# Antibody Fv variants against a bacterial DUF2442 domain-containing protein

The target, a DUF2442 domain-containing protein: MMHDIINAKYIDDYRIHLFFENSVNGILDFKEYINKKGLFSKFKDIDFFKNFYINKDIGTICWADNLDIAPETLYYKLTNENLPEWIEV

The starting Fv and first template, each chain numbered sequentially: VH: QVQLVQSGAEVKKPGASVKVSCKGSGYIFKMYYHHWVRQAPGQRLEWIGEIFPLIGYTKYNQKFKGRVTLTVDISASTAYMELSSLRSEDTAVYYCAREFFDGRLSWFDIWGQGTLVTVSS VL: DVVMTQSPLSLPVTPGEPASISCRSSQSLQRQMGINLLNWYLQKPGQSPQLLIYGASNRASGVPDRFSGSGSGTDFTLKISRVEAEDVGVYYCMQTLEGPYTFGQGTKVEIK

This is the structural model for those sequences.
């Protein structure tokens, strides 16, 4: 099931308050992404990270250079659900 | 209608505490950030802090650190600001405001009527 | 903290004439795509502040088109094309770039 992101608010550091279409919301820490390869290394520039937007056509959080993160990944991180178990039912 | 209604004026002595309430109606209170702002006589508006009721998130202006506490009662759709160790310079009108944001921009779209807190010896 | 500076602090105007209020920030309020994190509020005598302009240039719902906002980065302007008696009050700019959120000193507009 798709969990569209409909809004977001920058909090501080690498934390963003995410809002999903089903009213689930919470603050997620994106600091883990700064050590990833490729485009995510751009998050080391905090101003690049802070300049996100919500692409409402696809329900995801986006940055410059076509960088985005799948809303399902963020949803399960936020809800702390065991993704493999509940998906494989 | 969407509105914020605050508790009435307070007169306090130095060293006391005050707790101002702010009741929201006409919207889902727990889904919005609420802010507190004060205005001393003849001075600019001064941001005190913010709270998001659903997750209990708060952030304070460091100028008030240790003296201000923001809380909520979600079932009553009411935010509270408590300011302790009052001084005469804390005499001001205290406002609550609701923040609206669209992912890029934010603004305070609804304000309470204000609560005058007078601190006098 | 981001320091917001308004000028003038007092602005007596003749009804029907234009008014212009400047707001400057100690650091850029501009984000990607021309977004500026600057809002304007009006506080009429005896009232709470009310939103006039958000994002530097967008009029809030119900705000007359004689009000306009412009500027970017560190320099912003609020203009009233023809001041009316109901426009009296104190105008504040406010930044939302980072906490603590901060306001300008206010510009008191009054009829002379």
């Amino acid at each position: 099931m798709m969990h569209d992101i409909i809004n977001a608010k920058y909090i501080d550091d690498y934390r963003i308050h995410l809002f999903f279409e089903n009213s689930v919301n919470g603050i997620l820490d994106f600091k883990e992404y700064i050590n990833k390869k490729g485009l995510f290394s751009k998050f080391k520039d905090i101003d690049f990270f802070k300049n996100f937007y919500i692409n409402k056509d696809i329900g995801t959080i986006c940055w410059a250079d076509n960088l985005d993160i799948a809303p399902e990944t963020l949803y399960y991180k936020l809800t702390n659900e065991n993704l493999p178990e509940w998906i494989e039912v | 209608q969407v509105q914020l209604v605050q508790s009435g004026a307070e007169v306090k002595k130095p060293g006391a505490s005050v707790k101002v309430s702010c009741k929201g109606s006409g919207y889902i209170f727990k889904m919005y950030y609420h802010h507190w702002v004060r205005q001393a006589p003849g001075q600019r508006l001064e941001w005190i802090g913010e709270i998001f009721p659903l997750i209990g998130y708060t952030k304070y202006n460091q100028k008030f650190k240790g003296r201000v506490t923001l809380t909520v009662d979600i079932s009553a759709s009411t935010a509270y600001m408590e300011l302790s160790s009052l001084r005469s310079e804390d005499t001001a009108v205290y406002y609550c405001a609701r923040e609206f944001f669209d992912g890029r921009l934010s603004w305070f779209d609804i304000w309470g009527q204000g609560t005058l807190v007078t601190v006098s010896s | 903290d981001v320091v917001m500076t308004q000028s003038p602090l007092s602005l007596p105007v003749t009804p029907g004439e234009p008014a212009s209020i400047s707001c400057r920030s100690s650091q850029s309020l501009q984000r990607q795509m021309g977004i500026n994190l600057l809002n304007w509020y009006l506080q009429k005598p005896g009232q709470s502040p009310q939103l006039l302009i958000y994002g530097a240039s967008n009029r809030a719902s119900g705000v007359p088109d004689r009000f306009s906002g412009s500027g970017s980065g560190t320099d912003f302007t609020l203009k009233i094309s023809r001041v009316e008696a109901e426009d009296v009050g104190v105008y504040y700019c406010m930044q939302t770039l980072e906490g603590p959120y901060t306001f300008g000193q206010g510009t008191k507009v009054e009829i002379k």

All structures and effects described here were computed, not measured by experiment.

Round 1. Heavy Y57F left the modelled interaction essentially unchanged, and the template was kept. Both rings lay against target I11 and I27 from CDR-H2, suggesting that the tyrosine hydroxyl added little.

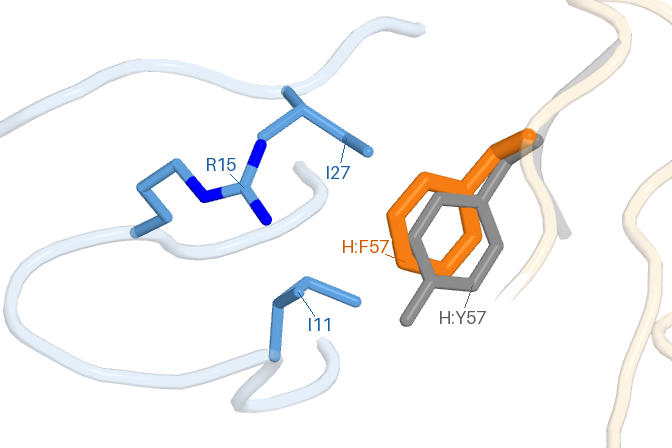
Heavy Y57F near target I11, R15 and I27, with the old side chain gray, the new one orange and target residues blue. These views use one predicted model apiece and draw its polar contacts as dashes; the text follows the consensus of the predictions, so the two can differ.

Round 2. Heavy Y33D with light Q32S made the modelled interaction far weaker. Heavy Y33, in CDR-H1, had rested on target K9 and H17 and hydrogen-bonded to the latter, while light Q32, in CDR-L1, had engaged target N51. The variant could not be placed reliably, and the edits' effects could not be separated.

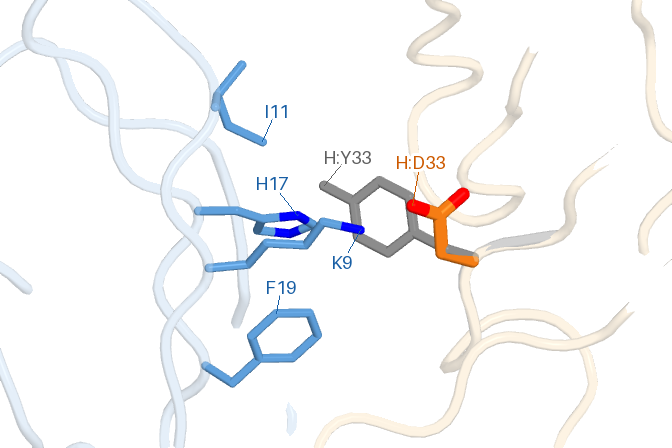
Heavy Y33D overlaid on the template's pose, with target K9, I11, H17 and F19.

Round 3. With heavy Y33H and Y57H, the modelled interaction became much weaker. No dependable binding geometry emerged. The smaller, more polar histidines may have failed to reproduce the tyrosines' packing, at target K9 and H17 for heavy 33 and at target I11 and I27 for heavy 57.

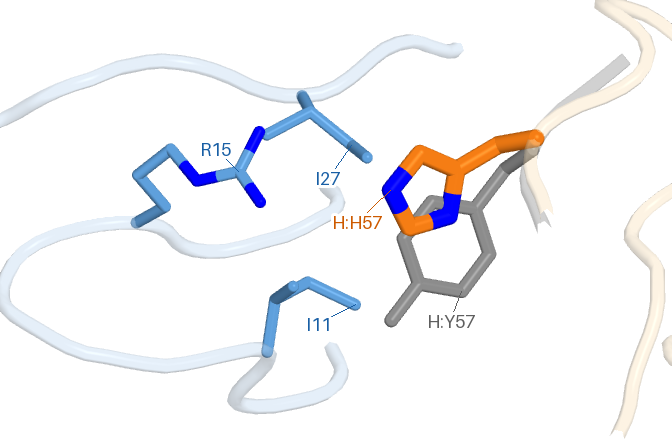
Heavy Y57H overlaid on the template's pose, with target I11, R15 and I27.

Round 4. Heavy F101W, in CDR-H3, weakened the modelled interaction. Phenylalanine had fitted against target N7, A8, K9 and F19. Tryptophan still hydrogen-bonded to N7 and touched F19 but lost A8 and K9, perhaps because its larger ring could not settle as closely.

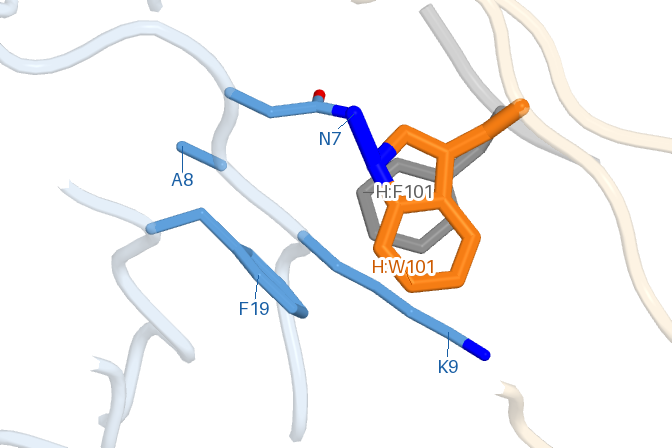
Heavy F101W beside target N7, A8, K9 and F19.

Round 5. Heavy I55L, in CDR-H2, strengthened the modelled interaction and entered the template. Isoleucine had touched only target I27, whereas leucine also reached H17 and G26. The two are equal in size but branch differently, so a better local fit was possible, though the added contacts did not establish the cause.

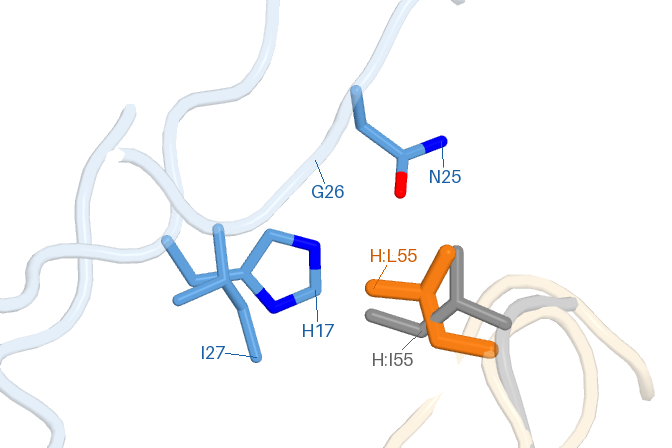
Heavy I55L beside target H17, N25, G26 and I27.

Round 6. After heavy E99R, the modelled interaction was far weaker. This CDR-H3 glutamate had formed a salt bridge with target K9. The variant's placement was uncertain, but arginine would be expected to turn that attraction into repulsion.

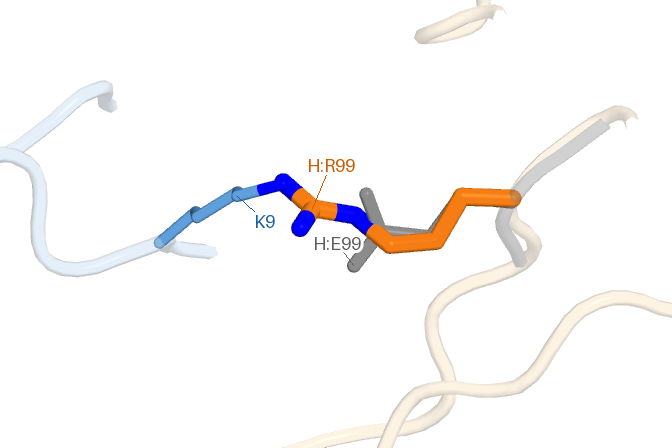
Heavy E99R overlaid on the template's pose, with target K9.

Round 7. Heavy E50D and F101Y together greatly weakened the modelled interaction. Heavy 50, in CDR-H2, lost its salt bridge to target K9, presumably because aspartate was too short. The new tyrosine hydrogen-bonded to the target A8 backbone but left N7 and F19, and the backbone bonds from heavy 101 and G103 to target N7 disappeared. Either edit could have been responsible.

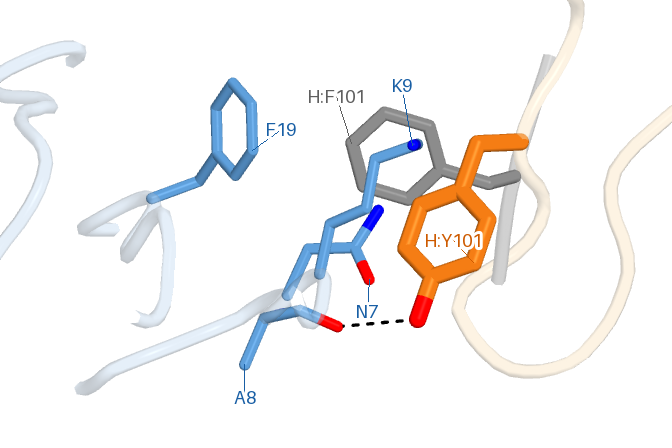
Heavy F101Y beside target N7, A8, K9 and F19.

Round 8. Pairing heavy E99R with light R31P gave a far weaker modelled interaction. Light R31 had touched target N51 while lying near the like charge of target K50. Removing that charge did not rescue the heavy edit, and with no trustworthy structure, proline's own effect remained unknown.

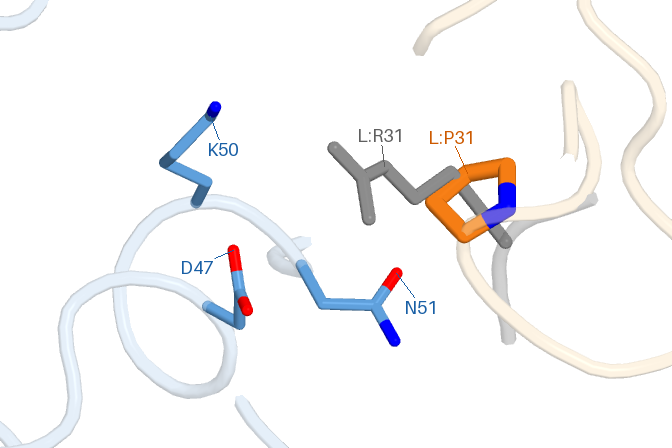
Light R31P overlaid on the template's pose, with target D47, K50 and N51.

Round 9. Heavy Y33G weakened the modelled interaction sharply. Glycine kept neither the packing against target K9 and H17 nor the hydrogen bond to H17. As a lone edit, it pointed to this tyrosine as a main support of the interface.

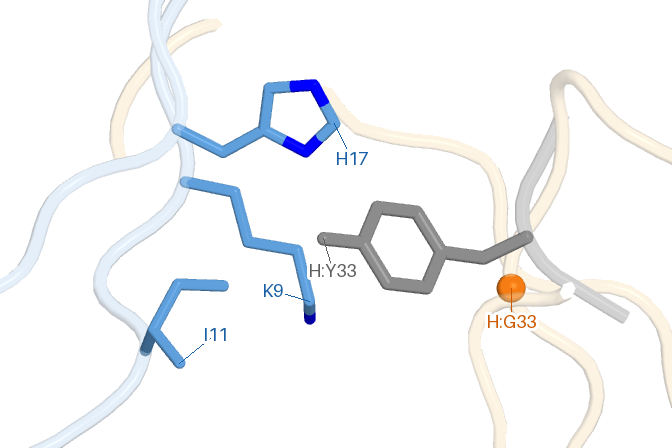
Heavy Y33G beside target K9, I11 and H17.

Round 10. With heavy K59M and R104F, the modelled interaction grew stronger, and both edits joined the template. Heavy 59, in CDR-H2, only grazed target I11 before and after. In CDR-H3, phenylalanine kept arginine's contact with target F52 and added Y53, a plausible match of aromatic surfaces. Heavy G103 gained a backbone hydrogen bond to target A8, and light R31 and Q32 added contacts, although heavy F101 lost its bond to target N7 and its packing against A8 and F19. Neither edit was tested alone.

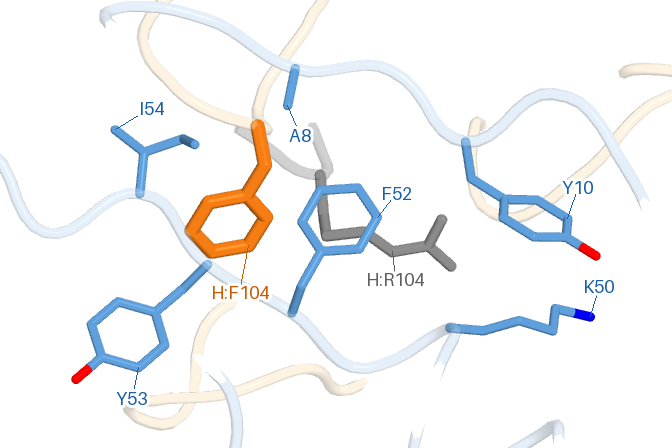
Heavy R104F among target A8, Y10, K50, F52, Y53 and I54.

Round 11. Heavy F101I made the modelled interaction stronger and was carried forward. The template's phenylalanine had touched only target N7 and K9. Isoleucine kept both, regained F19 and restored the backbone hydrogen bond to N7. A more compact hydrophobic side chain probably let the loop sit better against the target strand.

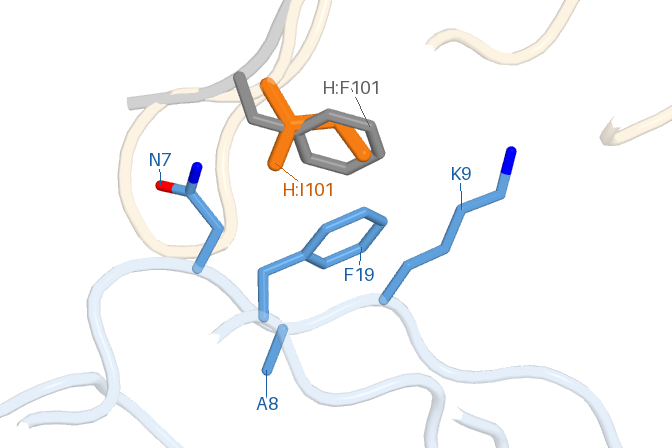
Heavy F101I beside target N7, A8, K9 and F19.

Round 12. Heavy F52N with G103V left the modelled interaction much weaker. Heavy F52, in CDR-H2, had covered target H17, F19 and N25, and the glycine's backbone had bonded to target N7 and A8. Losing the ring or crowding that backbone could have mattered, but the variant's orientation was too uncertain to tell.

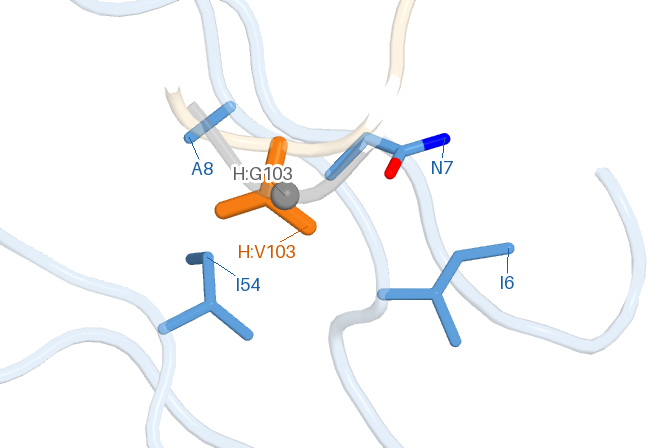
Heavy G103V overlaid on the template's pose, with target I6, N7, A8 and I54.

Round 13. Heavy L55V made no appreciable difference to the modelled interaction, and leucine stayed. Valine met the same target residues, H17 and I27. Since it branches near the backbone as isoleucine does, branching alone could not explain round 5.

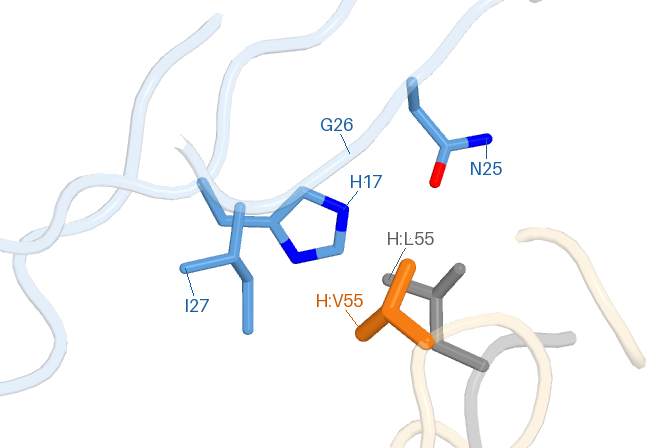
Heavy L55V beside target H17, N25, G26 and I27.

Round 14. Under heavy F52Y, the modelled interaction held about level, and the edit was not adopted. The ring still covered target H17, F19 and N25 and added a hydrogen bond to N25. Any benefit may have been offset by heavy L55 losing touch with target H17.

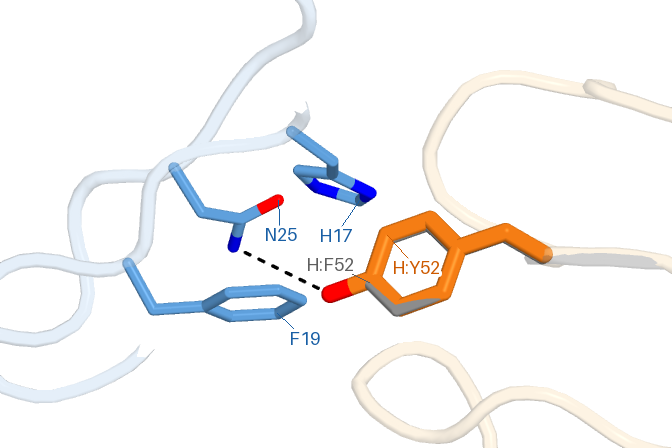
Heavy F52Y beside target H17, F19 and N25.

Round 15. Light R31L and M33G produced a weaker modelled interaction. Leucine preserved the contact with target N51, but glycine gave up methionine's packing against target Y53, and light Q32 lost its hydrogen bond to the target N51 backbone. A looser CDR-L1 was a plausible cause, though neither edit could be singled out.

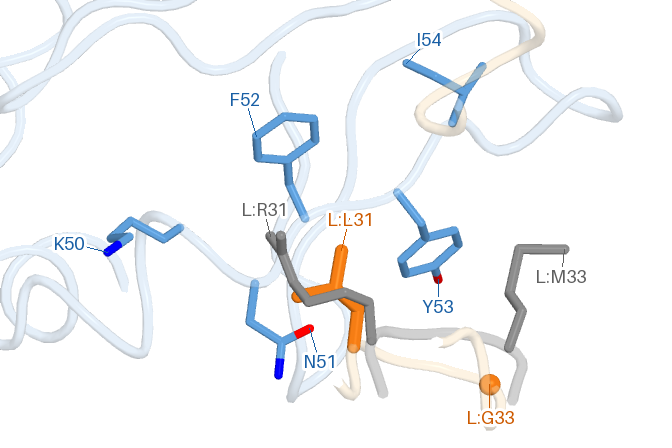
Light R31L and M33G beside target K50, N51, F52, Y53 and I54.

Round 16. Heavy E99W combined with G103Y weakened the modelled interaction. Tryptophan lay against target K9 but could form no salt bridge. Tyrosine retained the backbone bonds to target N7 and A8, reached I54 and hydrogen-bonded to K56, while heavy D102 lost its salt bridge to that same K56. The lost charge pairs may have outweighed the added contacts.

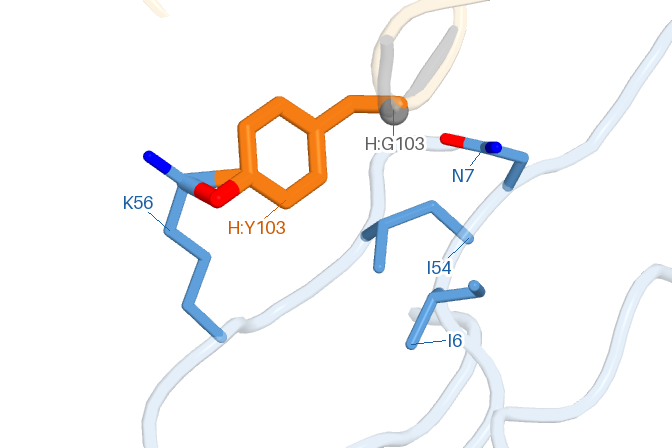
Heavy G103Y beside target I6, N7, I54 and K56.

Round 17. With heavy F52S, the modelled interaction became weaker. Where the ring had spanned target H17, F19 and N25, serine merely brushed H17. Given that tyrosine was tolerated, this position appeared to favor a broad aromatic surface.

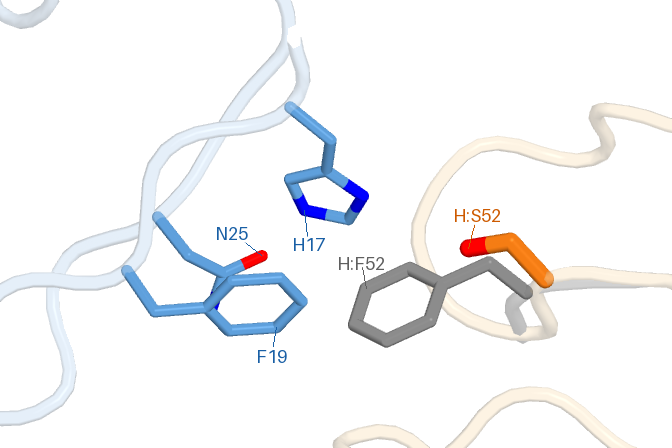
Heavy F52S beside target H17, F19 and N25.

Round 18. Heavy L55D left the modelled interaction much as it was, and the template stood. Aspartate scarcely reached target H17 and I27, against which leucine had packed. The contacts did not explain why this loss was tolerated when I55L had helped.

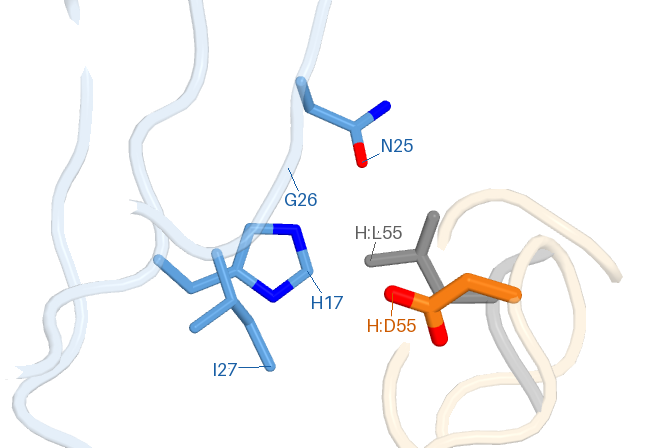
Heavy L55D beside target H17, N25, G26 and I27.

The best design was the template from round 11, carrying heavy I55L, K59M, F101I and R104F. Its modelled interaction was far stronger than that of the starting Fv.

Its sequence: VH: QVQLVQSGAEVKKPGASVKVSCKGSGYIFKMYYHHWVRQAPGQRLEWIGEIFPLLGYTMYNQKFKGRVTLTVDISASTAYMELSSLRSEDTAVYYCAREFIDGFLSWFDIWGQGTLVTVSS VL: DVVMTQSPLSLPVTPGEPASISCRSSQSLQRQMGINLLNWYLQKPGQSPQLLIYGASNRASGVPDRFSGSGSGTDFTLKISRVEAEDVGVYYCMQTLEGPYTFGQGTKVEIK

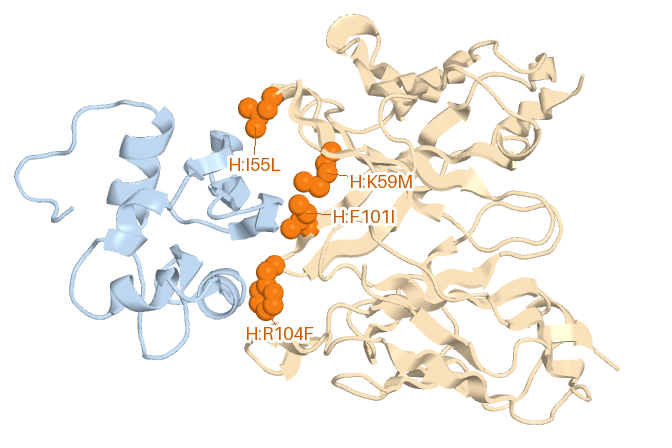
The final complex, with the target pale blue, the binder pale orange and the side chains that differ from the start as orange spheres.

The predictions favor a binder that surrounds target K9 with glutamates at heavy 50 and 99 and a tyrosine at heavy 33, which also hydrogen-bonds to target H17. They favor phenylalanine or tyrosine at heavy 52, over target H17, F19 and N25, and at heavy 57, over target I11 and I27. Heavy 55 is more permissive: leucine outperformed isoleucine, yet valine and aspartate later did about as well as leucine.

In CDR-H3, the predicted preference is for a compact hydrophobic isoleucine at heavy 101 and a loop backbone that bonds to target N7 and A8. Target N51, F52 and Y53 are best covered by light R31, Q32 and M33 together with heavy F104, whose benefit was seen only alongside heavy M59. The predictions argue against a positive charge at heavy 99, removal of the ring at heavy 33 or 52, and a larger ring at heavy 101. On the less direct evidence of paired edits, they also discourage shortening heavy E50, neutralizing heavy E99 or trimming the CDR-L1 side chains.